# Fitting a nanobody to a strand edge of dihydrodiol dehydrogenase

An exposed protein strand poses a double chemical problem: its backbone needs precisely aligned hydrogen-bond partners, while the greasy and polar side chains around it need neighbours of the right size. Here the site belonged to dihydrodiol dehydrogenase from Actinomycetes, and the binder was a nanobody. All structures and changes in binding were computed, not measured.

Target sequence: MTIIHNEGQDPIIQIANEFTVIQVSYTSTGQRERLLVSSPRLGFQTLLDPLQLESLTWQPPEMYSKLLDTPYGPGTELNARPLSALLGKD

Starting nanobody: QVQLQESGGGLVQAGGSLRVSCAASGRSTDDFAFAWFRQAPGKEREFLAAMLVNGTAEYGDSVRGRFTISRDYAKNSVDLQLDGLRPEDTAVYYCAAGEAGRFNPKRGTGGYWGQGTQVTVSS

Here is the predicted structure of the unmutated complex.
């Protein structure tokens, strides 16, 4: 685990394994608190609010396995759950 | 619908500087990432820089240290400062942008694109 400190920004938590690097940071827009989760390797990123994050605490491990089986990435319907069902957009 | 409009291109001598700007309109871009790309005739489109939603800047290897991306939330615009310009930087410069979770700023997929602005660097 690495914590990246940039002037004027919240710290970035970096987690890596032999396959990829992921960065997680706090963000707030209009007092809406969210985490930005980004893949520097692939260029993808997503914002997760507290309700979306809470939903991850009860997902079975096979949900994540199904996510990793898709070749298409964001904007494509996932076999296990649509990405839109996990996001609290308004 | 989001509209992206680039501006600030032009002719400049080698070693000079230009500032290109990308103005966004149509809806809120608070959750958007922005990216700059360029394409010279006969070459593939090249990633230059991205401004992530959290304010982090990322740069392509060819321009690291020479180009600087910045975002102005009040003007709803993203600028790319082009310093130390060389003839090989001659290209059409494109802005791309989109929502986190849909747009990939490094690949330029899943988002909106501007029409481009020409930058020409003479020797």
């Amino acid at each position: 685990m690495t914590i990246i400190h940039n002037e004027g920004q919240d710290p970035i938590i970096q987690i890596a394994n032999e396959f990829t690097v992921i960065q997680v940071s706090y963000t707030s827009t209009g007092q809406r608190e969210r985490l930005l989760v980004s893949s520097p390797r692939l260029g993808f990123q997503t914002l997760l609010d507290p309700l979306q994050l809470e939903s991850l605490t009860w997902q079975p491990p096979e949900m994540y396995s199904k996510l990793l089986d898709t070749p298409y990435g964001p904007g494509t319907e996932l076999n296990a759950r649509p990405l839109s069902a996990l996001l609290g957009k308004d | 619908q989001v509209q992206l409009q680039e501006s600030g291109g032009g002719l400049v001598q080698a070693g000079g500087s230009l500032r290109v700007s990308c103005a966004a309109s149509g809806r809120s871009t608070d959750d958007f990432a922005f990216a700059w790309f360029r394409q010279a005739p006969g070459k593939e489109r090249e990633f230059l820089a991205a401004m992530l939603v959290n304010g982090t800047a990322e740069y392509g290897d060819s321009v690291r240290g020479r180009f600087t991306i910045s975002r102005d939330y009040a003007k709803n615009s993203v600028d790319l400062q082009l310093d130390g310009l060389r003839p090989e930087d001659t290209a059409v410069y494109y802005c791309a942008a989109g929502e986190a979770g849909r747009f990939n700023p490094k690949r330029g997929t899943g988002g909106y694109w501007g029409q481009g602005t020409q930058v020409t660097v003479s020797s």

Numbering is sequential along each chain and follows no antibody scheme. Target residues are labelled as such; all others are the binder's. Each design was compared with its parent, the best design up to that point.

## 1. Positions 33, 52 and 104

This design had threonine in place of Ala33, aspartate in place of Leu52 and serine in place of Asn104. Ala33 and Leu52 had grazed target Gln45, while Asn104 had hydrogen-bonded to the backbone of target Leu42 and rested on target Gly43 and Phe44.

Predicted affinity fell sharply relative to the parent. No reliable complex emerged, but serine may have been too short to stand in for asparagine, or aspartate costly to bury.

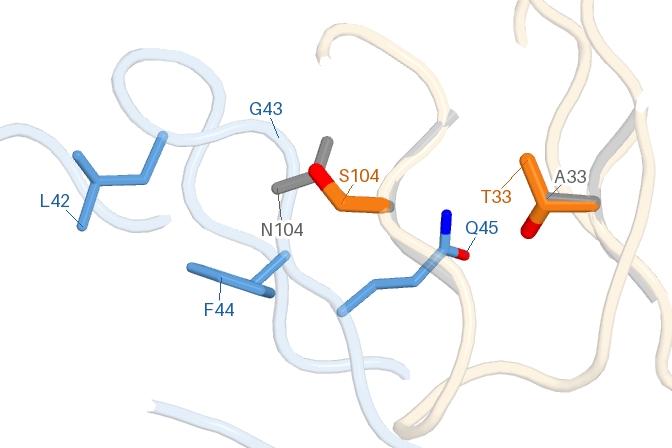
Serine in place of Asn104 and threonine in place of Ala33, overlaid on the parent's pose near target Leu42 to Gln45, with old side chains gray, new ones orange and target residues blue. The close-ups each come from a single predicted structure, whose polar contacts are dashed; some don't hold up in repeat predictions, and the text doesn't count them.

## 2. Positions 55, 100 and 104

Next came threonine in place of Gly55, leucine in place of Ala100 and aspartate in place of Asn104. Gly55 had brushed target Gln9, Ala100 had nestled against target Gln45, Thr46 and Leu47, and Asn104 had bonded to target Leu42.

Introducing these mutations was predicted to lower binding greatly, and the binder could not be placed reliably. Leucine may have crowded the strand, and aspartate lacks asparagine's side-chain hydrogen-bond donor.

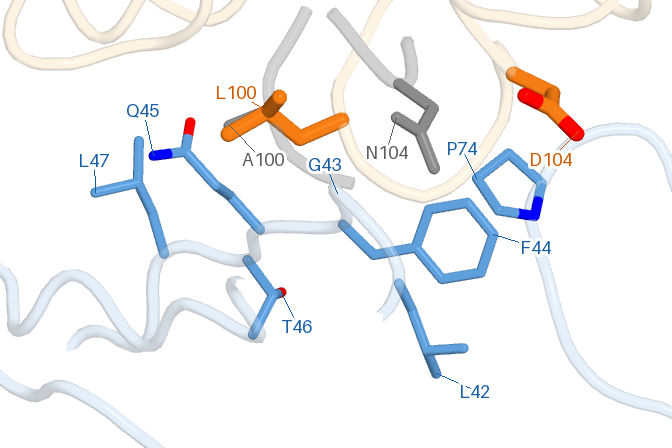
Leucine in place of Ala100 and aspartate in place of Asn104, beside target Leu42 to Leu47.

## 3. Positions 52, 101 and 107

The mutations were valine in place of Leu52, isoleucine in place of Gly101 and aspartate in place of Arg107. Leu52 had skimmed target Gln45, with which Gly101 paired backbone to backbone. Arg107 had bonded to the backbone of target Leu42.

In the model, these changes weakened binding severely, leaving no dependable pose. A branched side chain at 101 could have disrupted the pairing, and the charge reversal removed a donor.

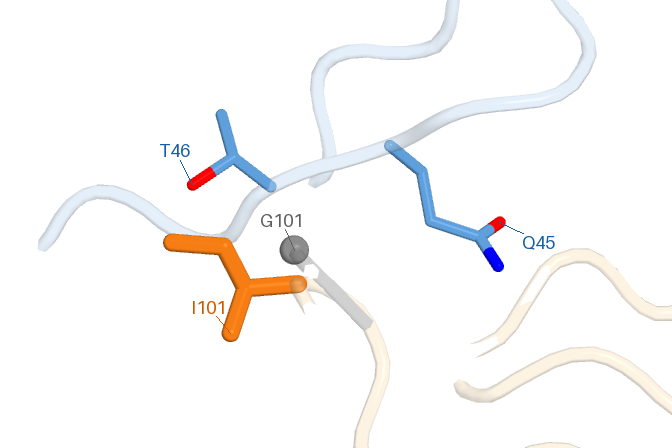
Isoleucine in place of Gly101, beside target Gln45 and Thr46.

## 4. Positions 30, 105 and 109

This design put serine in place of Asp30, valine in place of Pro105 and glutamate in place of Thr109. Asp30 had leaned on target Thr29, Pro105 had grazed target Gly43 and Gln45, and Thr109 had no lasting contact.

With these adopted, the nanobody was predicted to bind more tightly, and it became the parent. Val105 lay against target Gly43 and formed a backbone hydrogen bond with it. Ser30 eased off target Thr29, Glu109 stayed clear, and Glu58 now met target Pro40. Proline has no backbone NH, so supplying one plausibly helped, although that mutation was never tested alone.

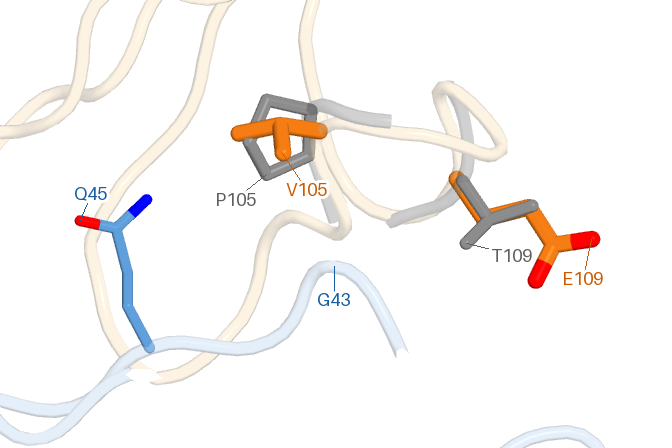
Valine in place of Pro105 and glutamate in place of Thr109, with target Gly43 and Gln45.

## 5. Positions 28, 106 and 110

Here aspartate stood in place of Ser28, tyrosine in place of Lys106 and asparagine in place of Gly110. Only Lys106 had made steady contact, bonding to the backbone of target Pro40 and touching target Gly43.

Predicted affinity was roughly maintained, and the parent was kept. Tyr106 preserved those contacts and also covered target Pro40, Leu42 and Arg81, while the other new residues stayed clear. Glu58 left target Pro40, perhaps offsetting any gain.

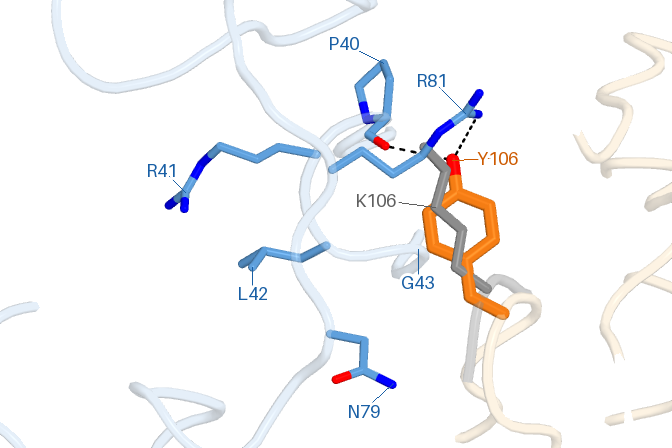
Tyrosine in place of Lys106, near target Pro40, Leu42, Gly43 and Arg81.

## 6. Positions 30, 52 and 103

This design carried alanine in place of Ser30, arginine in place of Leu52 and tryptophan in place of Phe103. Leu52 had rested on target Gln45, while Ser30 and Phe103 had just reached target Thr29 and Gly43, respectively.

Introducing them lowered predicted binding. Ala30 settled on target Thr29 and Trp103 remained peripheral. Arg52 added bonds to the backbone of target Ser39 and Phe44, but Asn54 lost its backbone bond to target Gln9. That loss, or the cost of burying a charge, may have outweighed the additions.

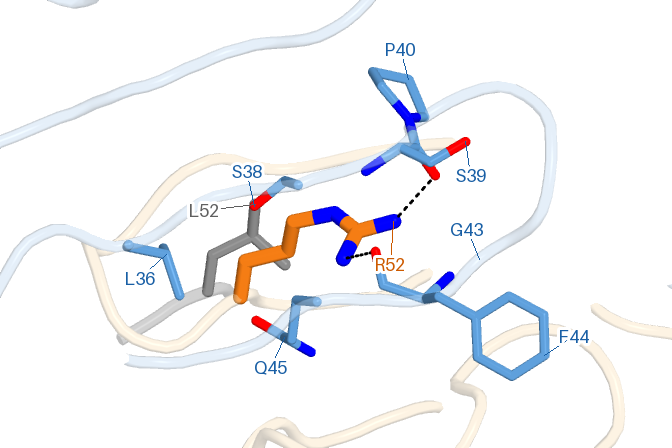
Arginine in place of Leu52, near target Ser38, Ser39, Phe44 and Gln45.

## 7. Positions 31, 54 and 101

The mutations were asparagine in place of Asp31, arginine in place of Asn54 and aspartate in place of Gly101. Asp31 had formed a salt bridge with target Arg34, Asn54 had bonded to target Gln9 and Ser25, and Gly101 had paired with target Gln45.

As computed, this combination weakened binding drastically and gave no trustworthy complex. Disturbing polar anchors in all three binding loops was probably too much.

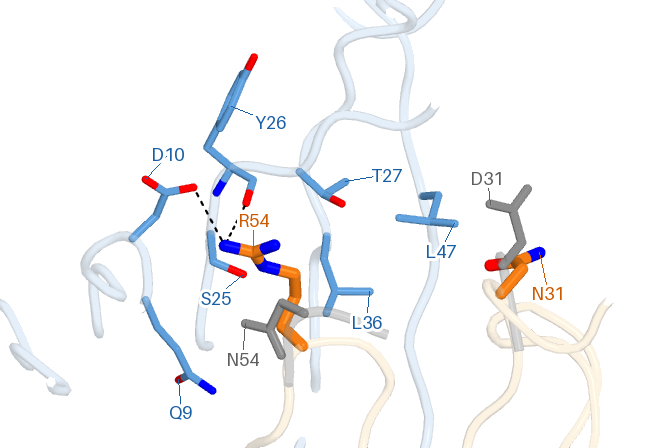
Arginine in place of Asn54 and asparagine in place of Asp31, with target Gln9, Ser25, Leu36 and Leu47.

## 8. Positions 58 and 106

Leucine in place of Glu58 accompanied tyrosine in place of Lys106. Both old residues had contacted target Pro40.

Once these were made, the nanobody was expected to bind more tightly, and both were carried forward. Tyr106 again kept the backbone bond while spreading over target Pro40, Leu42, Gly43 and Arg81. Leu58 made no steady contact. The ring may have helped, but it had done the same in design 5, so contacts alone did not explain the difference.

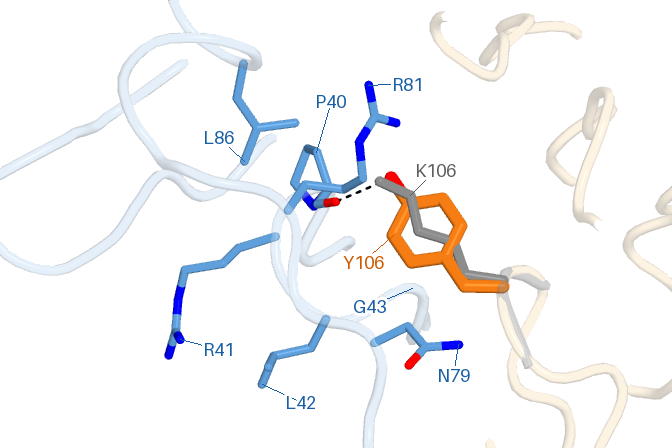
Tyrosine in place of Lys106 near target Pro40, Leu42 and Arg81, with the old binder overlaid on the new pose.

## 9. Positions 30, 56 and 100

This design had arginine in place of Ser30, serine in place of Thr56 and leucine in place of Ala100. Ser30 had brushed target Thr29, Thr56 had bonded to target Gln9, and Ala100 had sat against target Gln45 to Leu47.

Modelled affinity dropped far below the parent's. Arg30 met target Thr29, Leu100 kept alanine's neighbours and Gly55 gained a bond to target Gln9. However, Asn54 and Ser56 lacked theirs, and Val53 lost its backbone bond to target Gln45. The bulkier leucine may have wedged the surfaces apart.

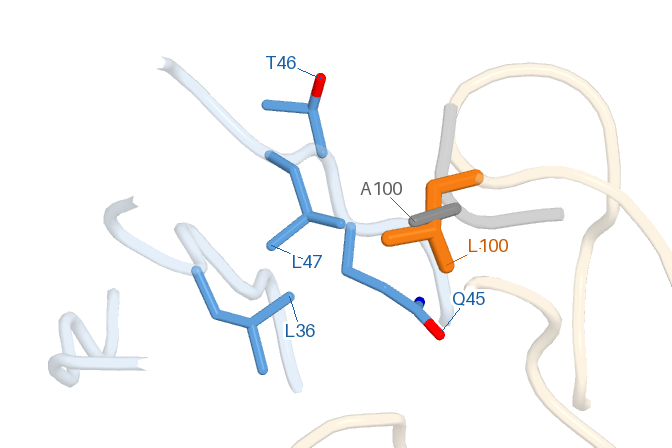
Leucine in place of Ala100, near target Leu36 and Gln45 to Leu47.

## 10. Positions 52, 53 and 106

Next were isoleucine in place of Leu52, alanine in place of Val53 and tryptophan in place of Tyr106. Leu52 had touched target Gln45, Val53 had lain on target Leu36 and Leu47, and Tyr106 had covered the patch around target Pro40.

Introducing them cut predicted binding steeply. Ile52 moved to target Pro40, Ala53 lost the leucine contacts and Trp106 reached target Leu86. The binder shifted, with Asn54 and Thr56 trading their hydrogen-bond partners for target Gln23. Altered side-chain shapes probably pulled the loops out of register.

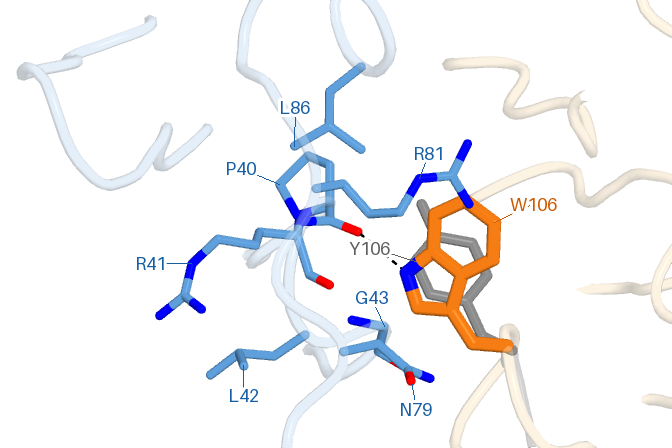
Tryptophan in place of Tyr106, near target Pro40, Arg41, Arg81 and Leu86.

## 11. Positions 33, 54 and 110

This design put glycine in place of Ala33, aspartate in place of Asn54 and asparagine in place of Gly110. Ala33 had grazed target Gln45, Asn54 had bonded to target Gln9 and Ser25 while touching target Leu36, and Gly110 had no steady partner.

With these in place, the nanobody was predicted to hold the target more tightly, and it became the parent. Asp54 retained asparagine's contacts and fitted closer against target Ser25. Gly33 and Asn110 added none, and Ala100 drew away from target Thr46. A similarly sized but stronger hydrogen-bond acceptor may have suited the serine, though the credit could not be divided.

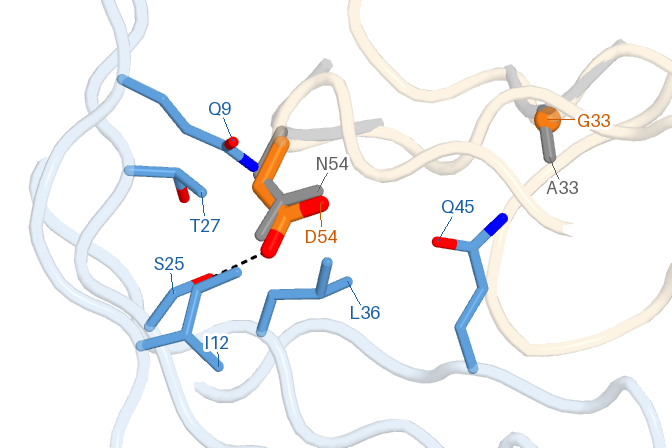
Aspartate in place of Asn54 and glycine in place of Ala33, with target Gln9, Ser25, Leu36 and Gln45.

## 12. Positions 55, 59 and 106

The mutations were glutamate in place of Gly55 and aspartate in place of both Tyr59 and Tyr106. Gly55 had skimmed target Gln9, the Tyr59 backbone had bonded to target Arg81, and Tyr106 had spanned target Pro40 and Arg81.

Computed affinity decreased sharply from the parent's, with no credible pose. Exchanging rings for carboxylates probably sacrificed packing and made water harder to displace.

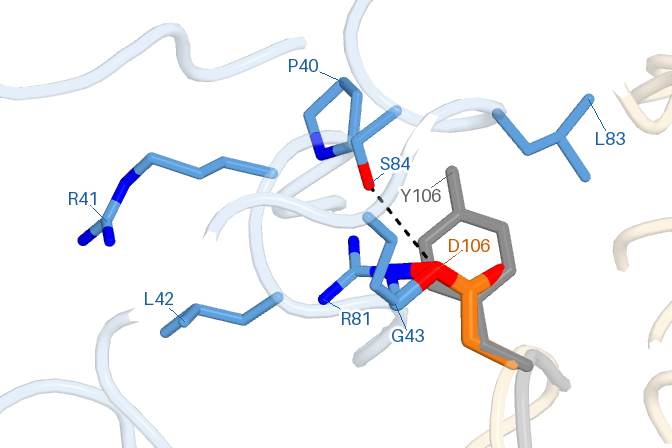
Aspartate in place of Tyr106, near target Pro40 to Gly43 and Arg81.

## 13. Positions 103 and 110

Here arginine stood in place of Phe103 and valine in place of Asn110. Phe103 had lightly touched target Gly43 and Phe44, while Asn110 had no lasting contact.

Introducing the pair was predicted to lower binding greatly, and the binder's position became uncertain. Such sparse contacts did not explain the loss; the mutations may have altered the shape of CDR3, the third binding loop.

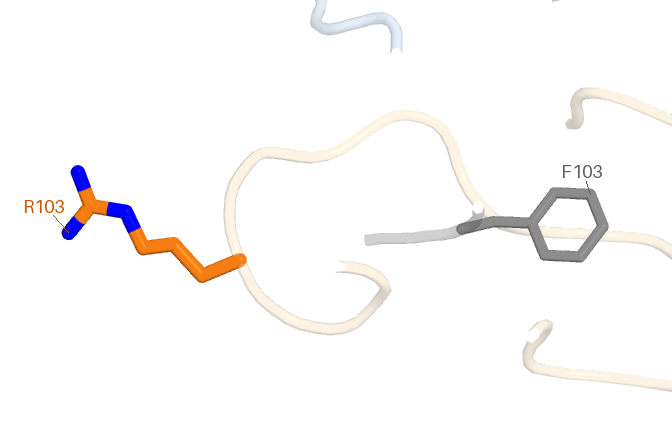
Arginine in place of Phe103, overlaid on the parent's pose.

## 14. Positions 100, 106 and 107

This design carried leucine in place of Ala100, tryptophan in place of Tyr106 and threonine in place of Arg107. Ala100 had met target Gln45 and Leu47, Tyr106 had covered the target Pro40 patch, and Arg107 had by now bonded to the backbone of target Glu77.

By prediction, these mutations weakened binding severely, and no reliable complex formed. Extra bulk or the loss of arginine's reach could have been responsible.

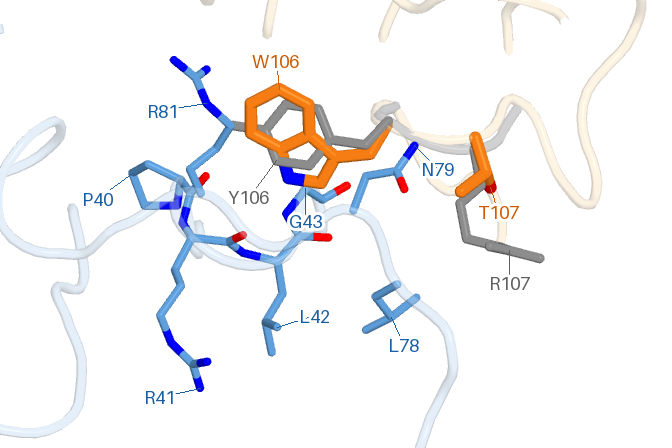
Tryptophan in place of Tyr106 and threonine in place of Arg107, overlaid on the parent's pose near target Pro40, Leu42, Leu78 and Arg81.

## 15. Positions 53, 54 and 102

The mutations were isoleucine in place of Val53, phenylalanine in place of Asp54 and leucine in place of Arg102. Val53 had contacted target Leu36 and Gln45, Asp54 had bonded to target Gln9 and Ser25, and Arg102 had brushed target Phe44.

So changed, the nanobody was expected to bind far more loosely. Ile53 and Leu102 kept the old contacts, while Phe54 lay on target Ser25, Thr27 and Leu36 without hydrogen bonds. Thr56 switched from target Gln9 to target Gln23, and Asp31 lost its salt bridge. Nonpolar contact apparently could not replace this polar network.

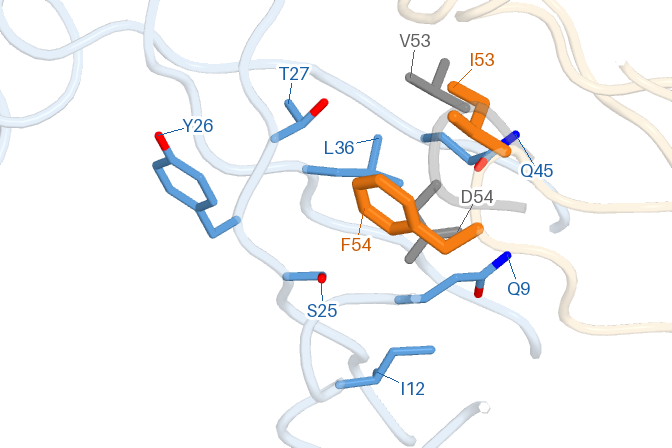
Phenylalanine in place of Asp54 and isoleucine in place of Val53, near target Gln9, Ser25, Thr27, Leu36 and Gln45.

## 16. Positions 52, 54 and 106

This design had methionine in place of Leu52, tyrosine in place of Asp54 and tryptophan in place of Tyr106. The old residues had engaged target Gln45, target Gln9 and Ser25, and the target Pro40 patch, respectively.

Predicted affinity fell far short of the parent's. Met52 still met target Gln45, but Tyr54 and Thr56 lacked the former hydrogen bonds, and Trp106 left target Leu42 while reaching target Leu86. The binder had moved, possibly to accommodate the larger rings.

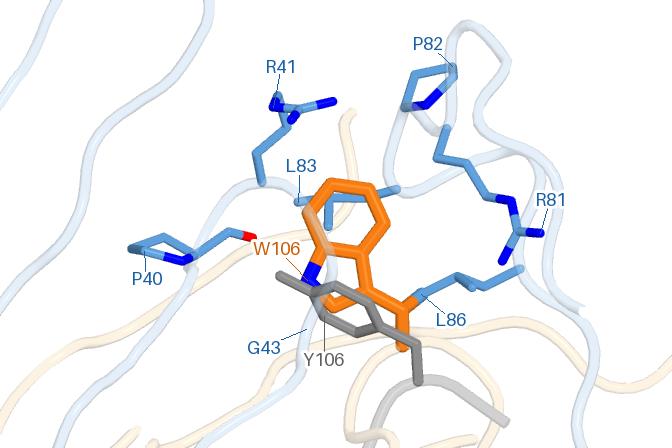
Tryptophan in place of Tyr106, near target Pro40, Gly43, Arg81 and Leu86.

## What the predictions favored

Design 11 was the best overall, with far better predicted binding than the start. It had accumulated Ser30, Val105 and Glu109, then Leu58 and Tyr106, then Gly33, Asp54 and Asn110.

Final nanobody: QVQLQESGGGLVQAGGSLRVSCAASGRSTSDFGFAWFRQAPGKEREFLAAMLVDGTALYGDSVRGRFTISRDYAKNSVDLQLDGLRPEDTAVYYCAAGEAGRFNVYRGENGYWGQGTQVTVSS

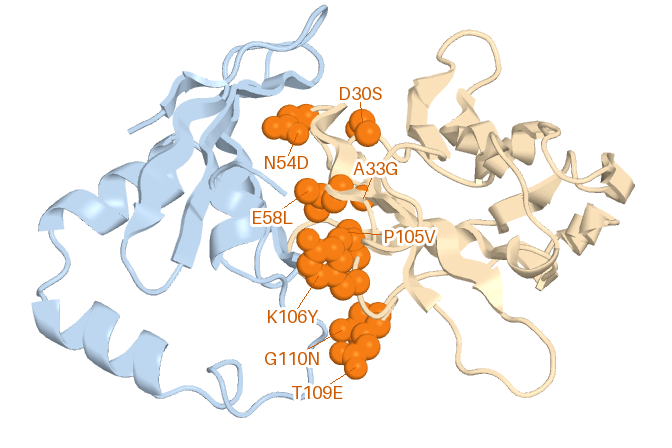
The final complex, with the target pale blue, the binder pale orange and side chains that differ from the start as orange spheres.

Because mutations came in groups, each positional preference is an inference. The predictions favored backbone pairing along the target strand: Gly101 with target Gln45, and a residue with a free NH, such as Val105, with target Gly43. Beside these sat a small Ala100 and a hydrogen-bond donor, Asn104. Tyr106 suited the patch between target Pro40 and Arg81, while the long Arg107 reached target backbone.

Elsewhere, they favored aliphatic Leu52 and Val53, a compact polar residue at 54 facing target Ser25, Thr56 bonded to target Gln9, and acidic Asp31 opposite target Arg34.

They disfavored designs with leucine at 100, large residues at 54, tryptophan or aspartate at 106, or any tested replacement of Leu52, Gly101, Phe103, Asn104 or Arg107. New contacts seemed to help only when the hydrogen bonds to target Gln9, Ser25 and Gln45 survived.